# Substitutions in a nanobody against 6-carboxy-5,6,7,8-tetrahydropterin synthase

Target, 6-carboxy-5,6,7,8-tetrahydropterin synthase from Hyphomonadaceae: MTSQTTRPEPASGSTAPSLSGRTFEVSRAGHFEAAHHLAPKDPNHPYGQLHGHSFRVEIAVSGVVKEGEDWVADFAILGDVLANVTGILDHSYLNEIPGLELPTLERICVWIADRVLPDLPRLTRVSVSRPSLSETCTLRLGES

Starting nanobody, numbered sequentially along the chain: EVQLVESGGGLVQAGGSLRLSCVASGITVSTSHLAWYRQPPGNERDWVATIVDELIAYADSVKGRFTVSRDNAKNTLYLQMNSLEPEDTATYYCWDQANDIWGQGTLVTVSS

This is the structural model for those sequences.
């Protein structure tokens, strides 16, 4: 469902088309390397070894461009937030991170969203991928 | 038409409590991405808290003192404010992310 609310046209003498009333999604992606254990733990099982993967993370915010501005969000802020959360996950054993004891892609998405949301109140999407396996999980927040 | 109407503001002494309400129409509070912002006198709006699906986030300045909740039967978002400080003095607004709609605001004044 699209919004019925529109903003007034800019009063300036701008020759560029107005962005008022349009909703945009902006995103950035990063990566981290981490280990995890996918099988039930069995102290006698020979496959108790950790598995390592490269992960791609994408976070997105959505919104309407405010009057007098030309963007929805500052990409540098998205980058800083993304770097912080991926920095926690990078070179880690995910199973030992509180909240990721069962580190499915779905749970990683939720964990990231929870950590990112205070810095990006307009967060609407988190995607986590294992590119080598062509696997992606996307968490969509709220309705639009 | 989407409308958000805040209420519950007033004058309170430091250390006191207030509960703000945001009554919504045109959207369903239980499934919406909603937030509280505040605008201190002479300053820009600051983010206070967000609720979306199961996730709730708070600004550091209010964490532990403010609580967001919903009443789905009344289609209302609440902000419970405890241990109020003079720095919490502001006009408080609720905001709907999907439609980019703000309420009119409700003034909270915390006296020392």
């Amino acid at each position: 469902m699209t919004s019925q609310t529109t903003r007034p046209e800019p009063a300036s003498g701008s020759t560029a088309p107005s962005l008022s009333g349009r909703t945009f999604e902006v995103s950035r992606a990063g990566h981290f390397e981490a280990a995890h254990h996918l099988a039930p733990k069995d102290p006698n099982h020979p496959y108790g070894q950790l598995h390592g993967h490269s992960f791609r993370v994408e976070i997105a915010v959505s919104g309407v461009v405010k009057e007098g501005e030309d963007w929805v969000a500052d990409f540098a802020i998205l980058g800083d937030v993304l770097a912080n959360v991926t920095g926690i996950l990078d070179h880690s054993y995910l199973n030992e991170i509180p909240g990721l004891e069962l580190p499915t892609l779905e749970r990683i998405c939720v964990w990231i969203a929870d950590r990112v949301l205070p810095d990006l109140p307009r967060l609407t999407r988190v995607s986590v991928s294992r590119p080598s396996l062509s696997e992606t999980c996307t968490l969509r927040l709220g309705e639009s | 038409e989407v409308q958000l109407v805040e209420s519950g503001g007033g004058l309170v002494q430091a250390g006191g409590s207030l509960r703000l309400s945001c009554v919504a129409s045109g959207i369903t509070v239980s499934t919406s991405h909603l937030a509280w912002y505040r605008q201190p006198p002479g300053n820009e709006r600051d983010w206070v808290a967000t609720i979306v699906d199961e996730l709730i986030a708070y600004a550091d300045s209010v964490k532990g003192r403010f609580t967001v909740s919903r009443d789905n039967a009344k289609n209302t978002l609440y902000l419970q404010m405890n241990s109020l400080e003079p720095e919490d003095t502001a006009t408080y607004y609720c905001w709907d992310q999907a439609n980019d709609i703000w309420g009119q605001g409700t003034l909270v004044t915390v006296s020392s």

Every structure and every effect on binding here is a model's prediction, not a measurement.

## T to I at position 31

This CDR1 substitution leaves predicted binding about the same and is not kept. Threonine only grazes the target's G142 and E143, and isoleucine grazes G142 alone, so the added hydrophobic bulk finds little to rest against.

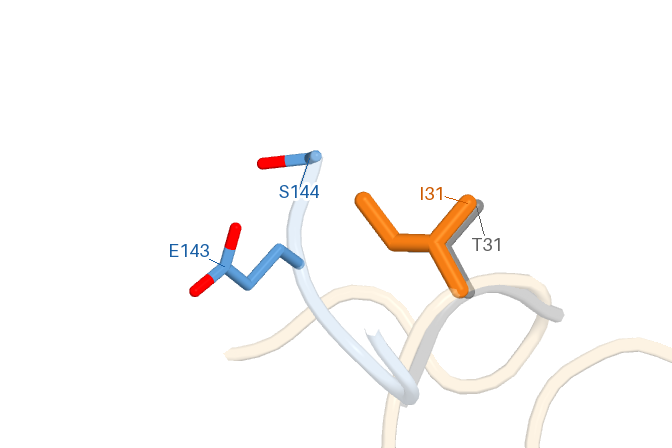
T to I at position 31 near the target's E143 and S144, with the old side chain gray, the new one orange and target residues blue. Here and below, any dashes link polar atoms that lie close in one sampled model; some don't hold up in repeat predictions, and the text doesn't count them.

## D to E at position 53, L to R at position 55

By the model, this CDR2 variant is far less likely to bind, and it is dropped. D53 had hydrogen-bonded to the backbone of the target's G142, while L55 lay against its A113, L117 and L141. Arginine may suit that nonpolar patch poorly, but the variant has no reliable pose and the two effects cannot be separated.

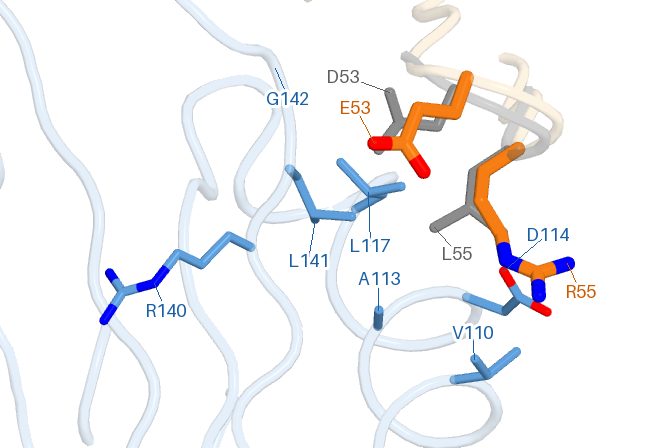
The substitutions at 53 and 55, with target residues including A113, L117, L141 and G142.

## T to W at position 50, N to T at position 99

The pair is predicted to destabilize the complex greatly and is discarded. T50 in CDR2 rested on the target's L117, whereas N99 in CDR3 had no lasting contact. Tryptophan may be too bulky here, though the model cannot place the variant with confidence.

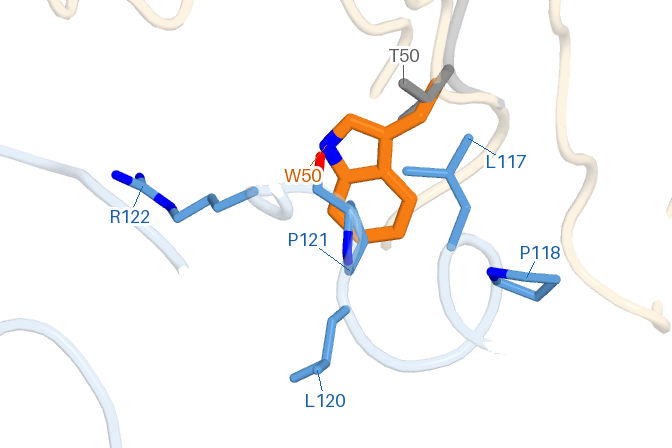
T to W at position 50, overlaid on the earlier pose beside the target's L117, P118 and P121.

## I to L at position 101

Predicted binding is essentially unchanged, and isoleucine stays. Neither side chain at this CDR3 position touches the target consistently, which probably explains the indifference.

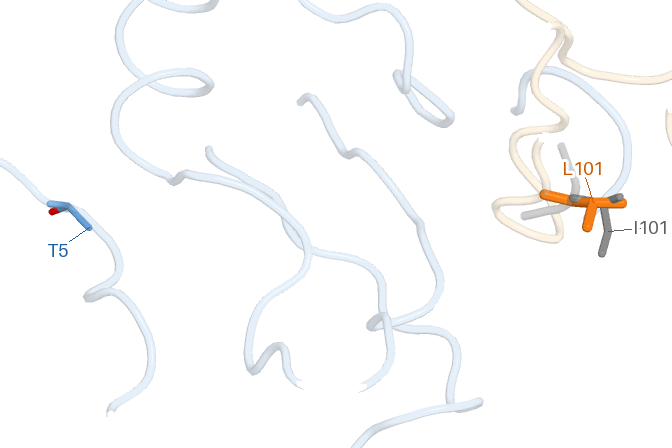
I to L at position 101, shown with the target's T5.

## I to T at position 56, D to M at position 100

Predicted binding is much stronger, and this becomes the best design so far. In CDR3, D100 touched the target's V64 and formed a salt bridge with its R122. Methionine gives up the charge pair and lies along strand residues G63 and V64, plausibly a good surface for a flexible nonpolar chain.

In CDR2, T56 brushes the target's D114 and L117, where isoleucine had no stable contact, and neighboring L55 gains D114. Either substitution could account for the gain.

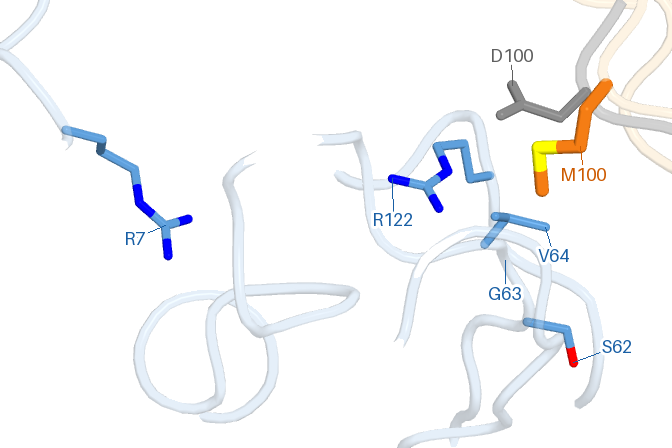
D to M at position 100, with target residues including G63, V64 and R122.

## T to A at position 31, S to V at position 32

These CDR1 substitutions make binding much less likely, by the model, and are set aside. Both positions only skim the target's tail around G142, before and after. Elsewhere, the binder's L55 trades D114 for L141 and its M100 reaches K66, but such small shifts do not explain the loss.

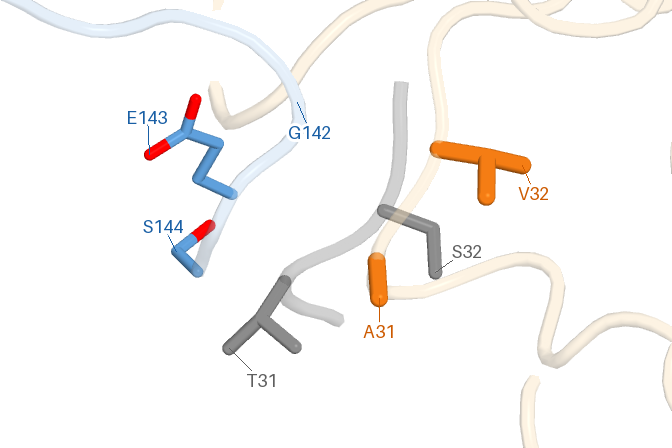
The substitutions at 31 and 32 beside the target's G142, E143 and S144.

## L to P at position 55

Proline is predicted to destabilize the complex severely, so it is rejected. In the best design so far, L55 sits against A113 and D114 on the target's helix. The variant's pose is uncertain, but proline may both fall short of that helix and constrain the CDR2 backbone.

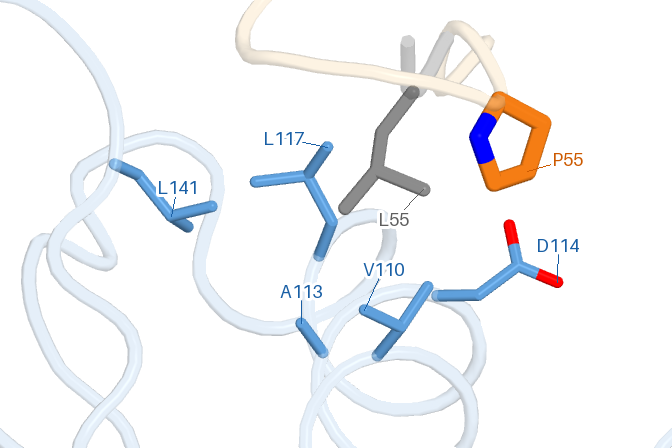
L to P at position 55, overlaid on the earlier pose near the target's A113, D114 and L117.

## T to R at position 31

Arginine makes the nanobody more likely to bind, by the model, and is carried forward. Where threonine hardly reached the target's tail, R31 lies against E143, forms a salt bridge with it and adds a hydrogen bond between their backbones. Length and positive charge probably supply what isoleucine could not. The binder's A98 also gains contact with S144, while its V52 loses L117.

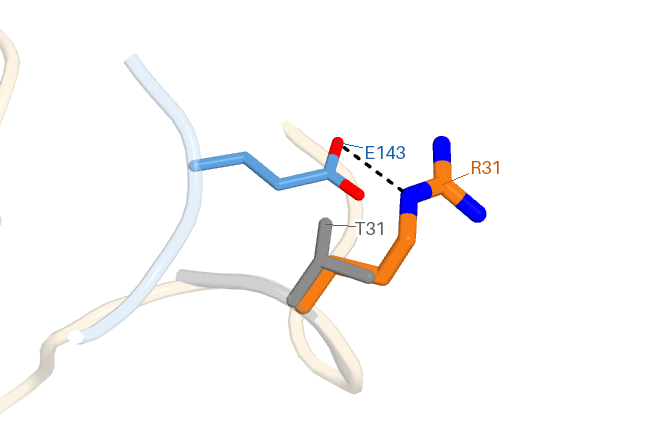
T to R at position 31 beside the target's E143.

## T to P at position 50, L to F at position 55

Predicted binding is far weaker, and neither substitution is kept. Both original residues touched the target's helix, T50 at L117 and L55 at A113 and D114. Proline may distort CDR2, or phenylalanine may crowd the helix; with no dependable pose, the cause stays open.

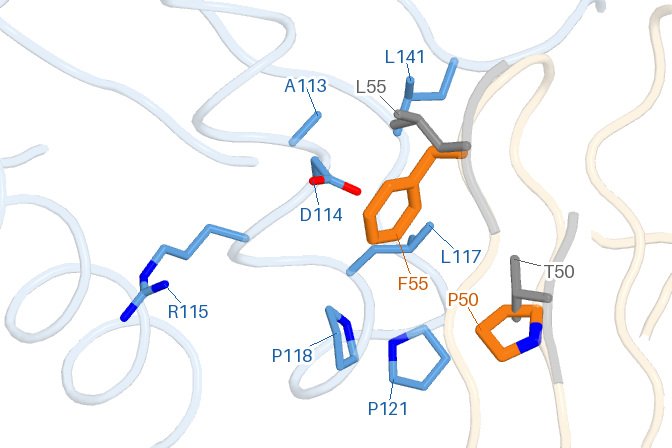
The substitutions at 50 and 55, overlaid on the earlier pose with target residues including A113, D114 and L117.

## L to V at position 55

By the model, this variant is much less likely to bind, so leucine remains. No convincing pose emerges. Valine is shorter and branches next to the backbone, so it may miss the target's A113 and D114 despite being similarly hydrophobic.

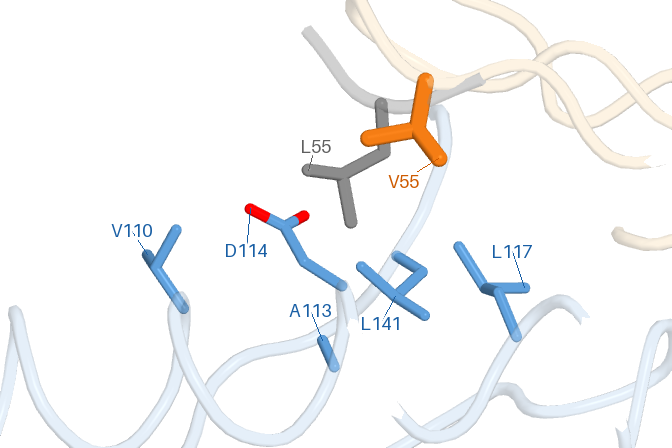
L to V at position 55, with target residues including A113, D114 and L117.

## V to S at position 52

Serine is predicted to destabilize the complex sharply and is not adopted. V52 in CDR2 presses against the target's L141, a hydrophobic contact that a small polar side chain would probably lose. The model finds no trustworthy placement for the variant.

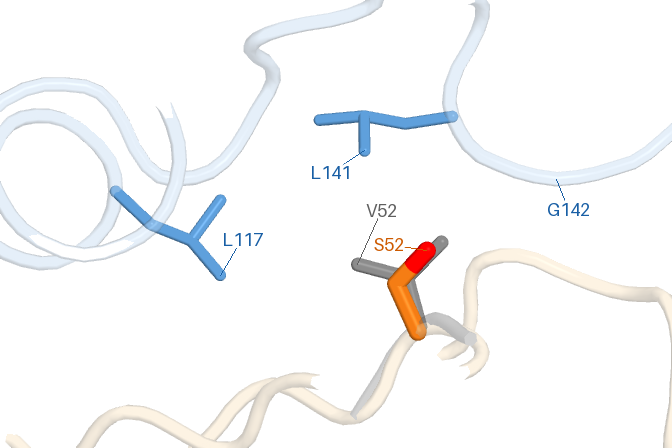
V to S at position 52, overlaid on the earlier pose by the target's L117, L141 and G142.

## D to L at position 53

Predicted binding holds about steady, and aspartate is retained. Leucine exchanges the hydrogen bond to the target's G142 backbone for nonpolar contact with its L139. The binder's M100 gains S62 and its W95 loses R122, so gains and losses may roughly cancel.

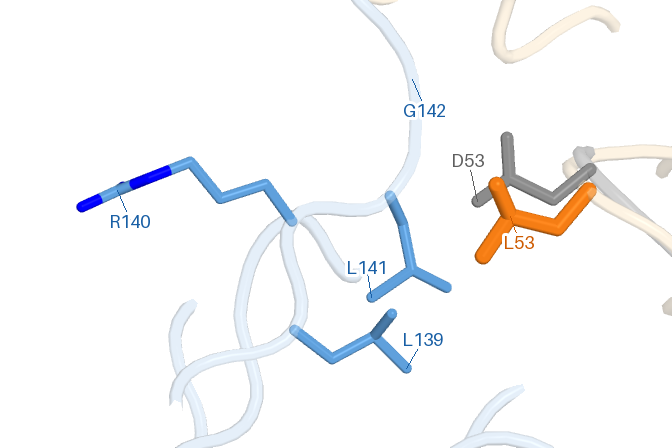
D to L at position 53 beside the target's L139 through G142.

## L to H at position 55, A to Y at position 98

Together these are predicted to stabilize the complex, giving a new best design so far. Leucine touched the target's A113 and D114; histidine hydrogen-bonds to D114 and rests on L117, suiting a helix face that is both polar and nonpolar.

In CDR3, alanine reached only the target's S144. Tyrosine's large ring spreads across S62, T124 and G142 through S144, and the residue hydrogen-bonds to the backbones of V64 and L141. Elsewhere, the binder's H33 gains T124 but loses its hydrogen bond to P121, D53 gains L141, and T50 leaves L117. Neither substitution is tested alone, so the credit cannot be divided.

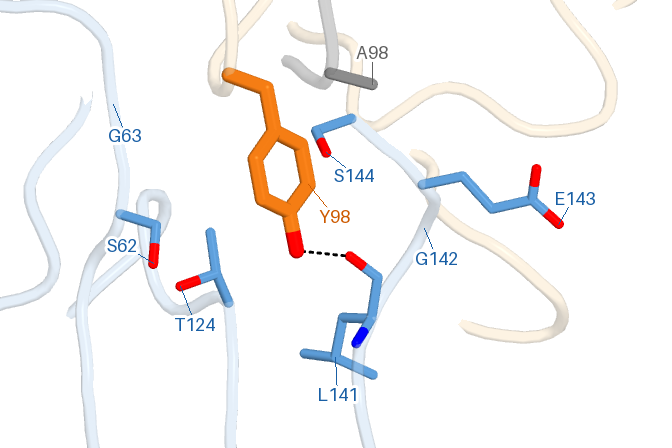
A to Y at position 98, with target residues including S62, T124, L141 and S144.

## Q to E at position 97, Y to H at position 98

Predicted binding becomes much weaker, and this CDR3 variant is abandoned. Glutamate forms a salt bridge with the target's R122 but loses glutamine's hydrogen bond to the S62 backbone. Histidine keeps part of tyrosine's footprint, giving up S62, G142 and the bond to V64. The pose shifts, and the binder's Y37 and W95 both lose R122.

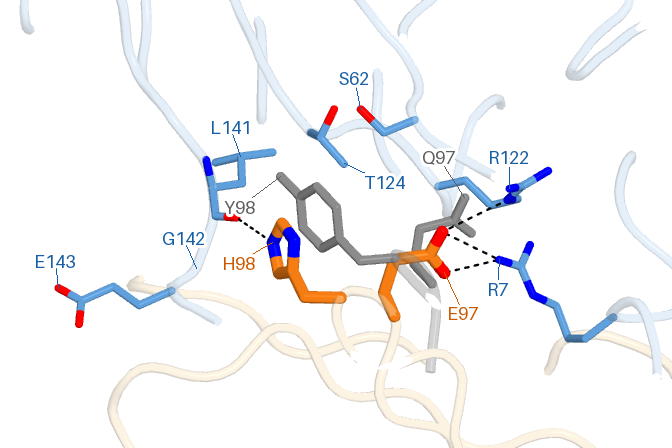
The substitutions at 97 and 98, with target residues including S62, R122, T124 and L141.

## H to I at position 55, Q to E at position 97

This variant is far less likely to bind, by the model, and is not kept. Isoleucine still touches the target's L117 but cannot hydrogen-bond to D114. E97 again trades the S62 bond for a salt bridge with R122, and again the binder's Y37 and W95 lose that arginine. The repeat suggests that glutamate disturbs these contacts, though both variants carry a second substitution.

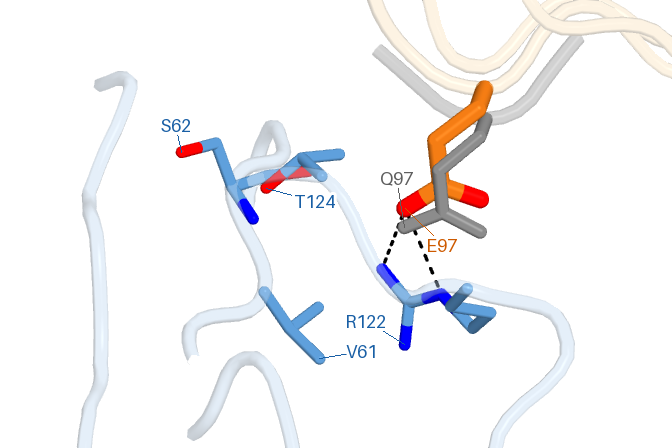
Q to E at position 97 beside the target's V61, S62, R122 and T124.

## What this target wants from a binder

The best design overall carries R31, H55, T56, Y98 and M100, and its predicted binding is much stronger than the starting nanobody's: EVQLVESGGGLVQAGGSLRLSCVASGITVSRSHLAWYRQPPGNERDWVATIVDEHTAYADSVKGRFTVSRDNAKNTLYLQMNSLEPEDTATYYCWDQYNMIWGQGTLVTVSS

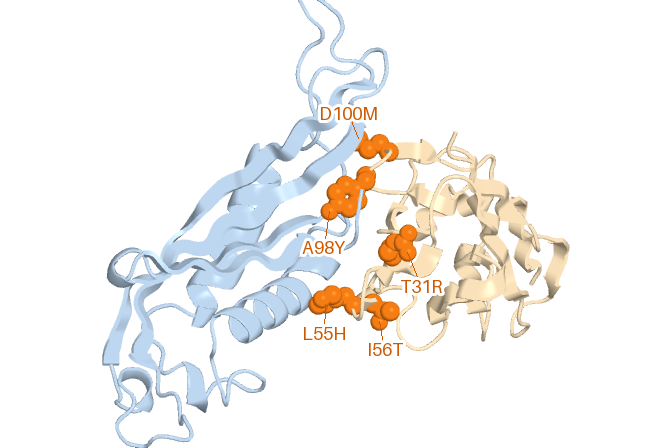
The final complex, with the target pale blue, the binder pale orange and the substituted side chains as orange spheres.

Along the target's strands and tail, the predictions favor a long, positive side chain at binder position 31 for E143 and a nonpolar one at 52 for L141. They also favor a large aromatic at 98 and methionine at 100 over G63 and V64, although each arrived with a partner substitution.

On the target's helix, binder position 55 fares best with leucine or with histidine, which can hydrogen-bond to D114. The binder's W47 and A57 cover the nonpolar stretch from L117 to P121. Its H33, Y37, W95 and Q97 surround the target's R122, with glutamine also bonding to the S62 backbone. Binder positions 53 and 101 each tolerate leucine.

The predictions disfavor proline or valine at 55 and serine at 52. Less certainly, since they come only in pairs, they disfavor tryptophan or proline at 50 and glutamate at 97. A salt bridge to R122 is no assurance of stronger predicted binding: the best design does without one.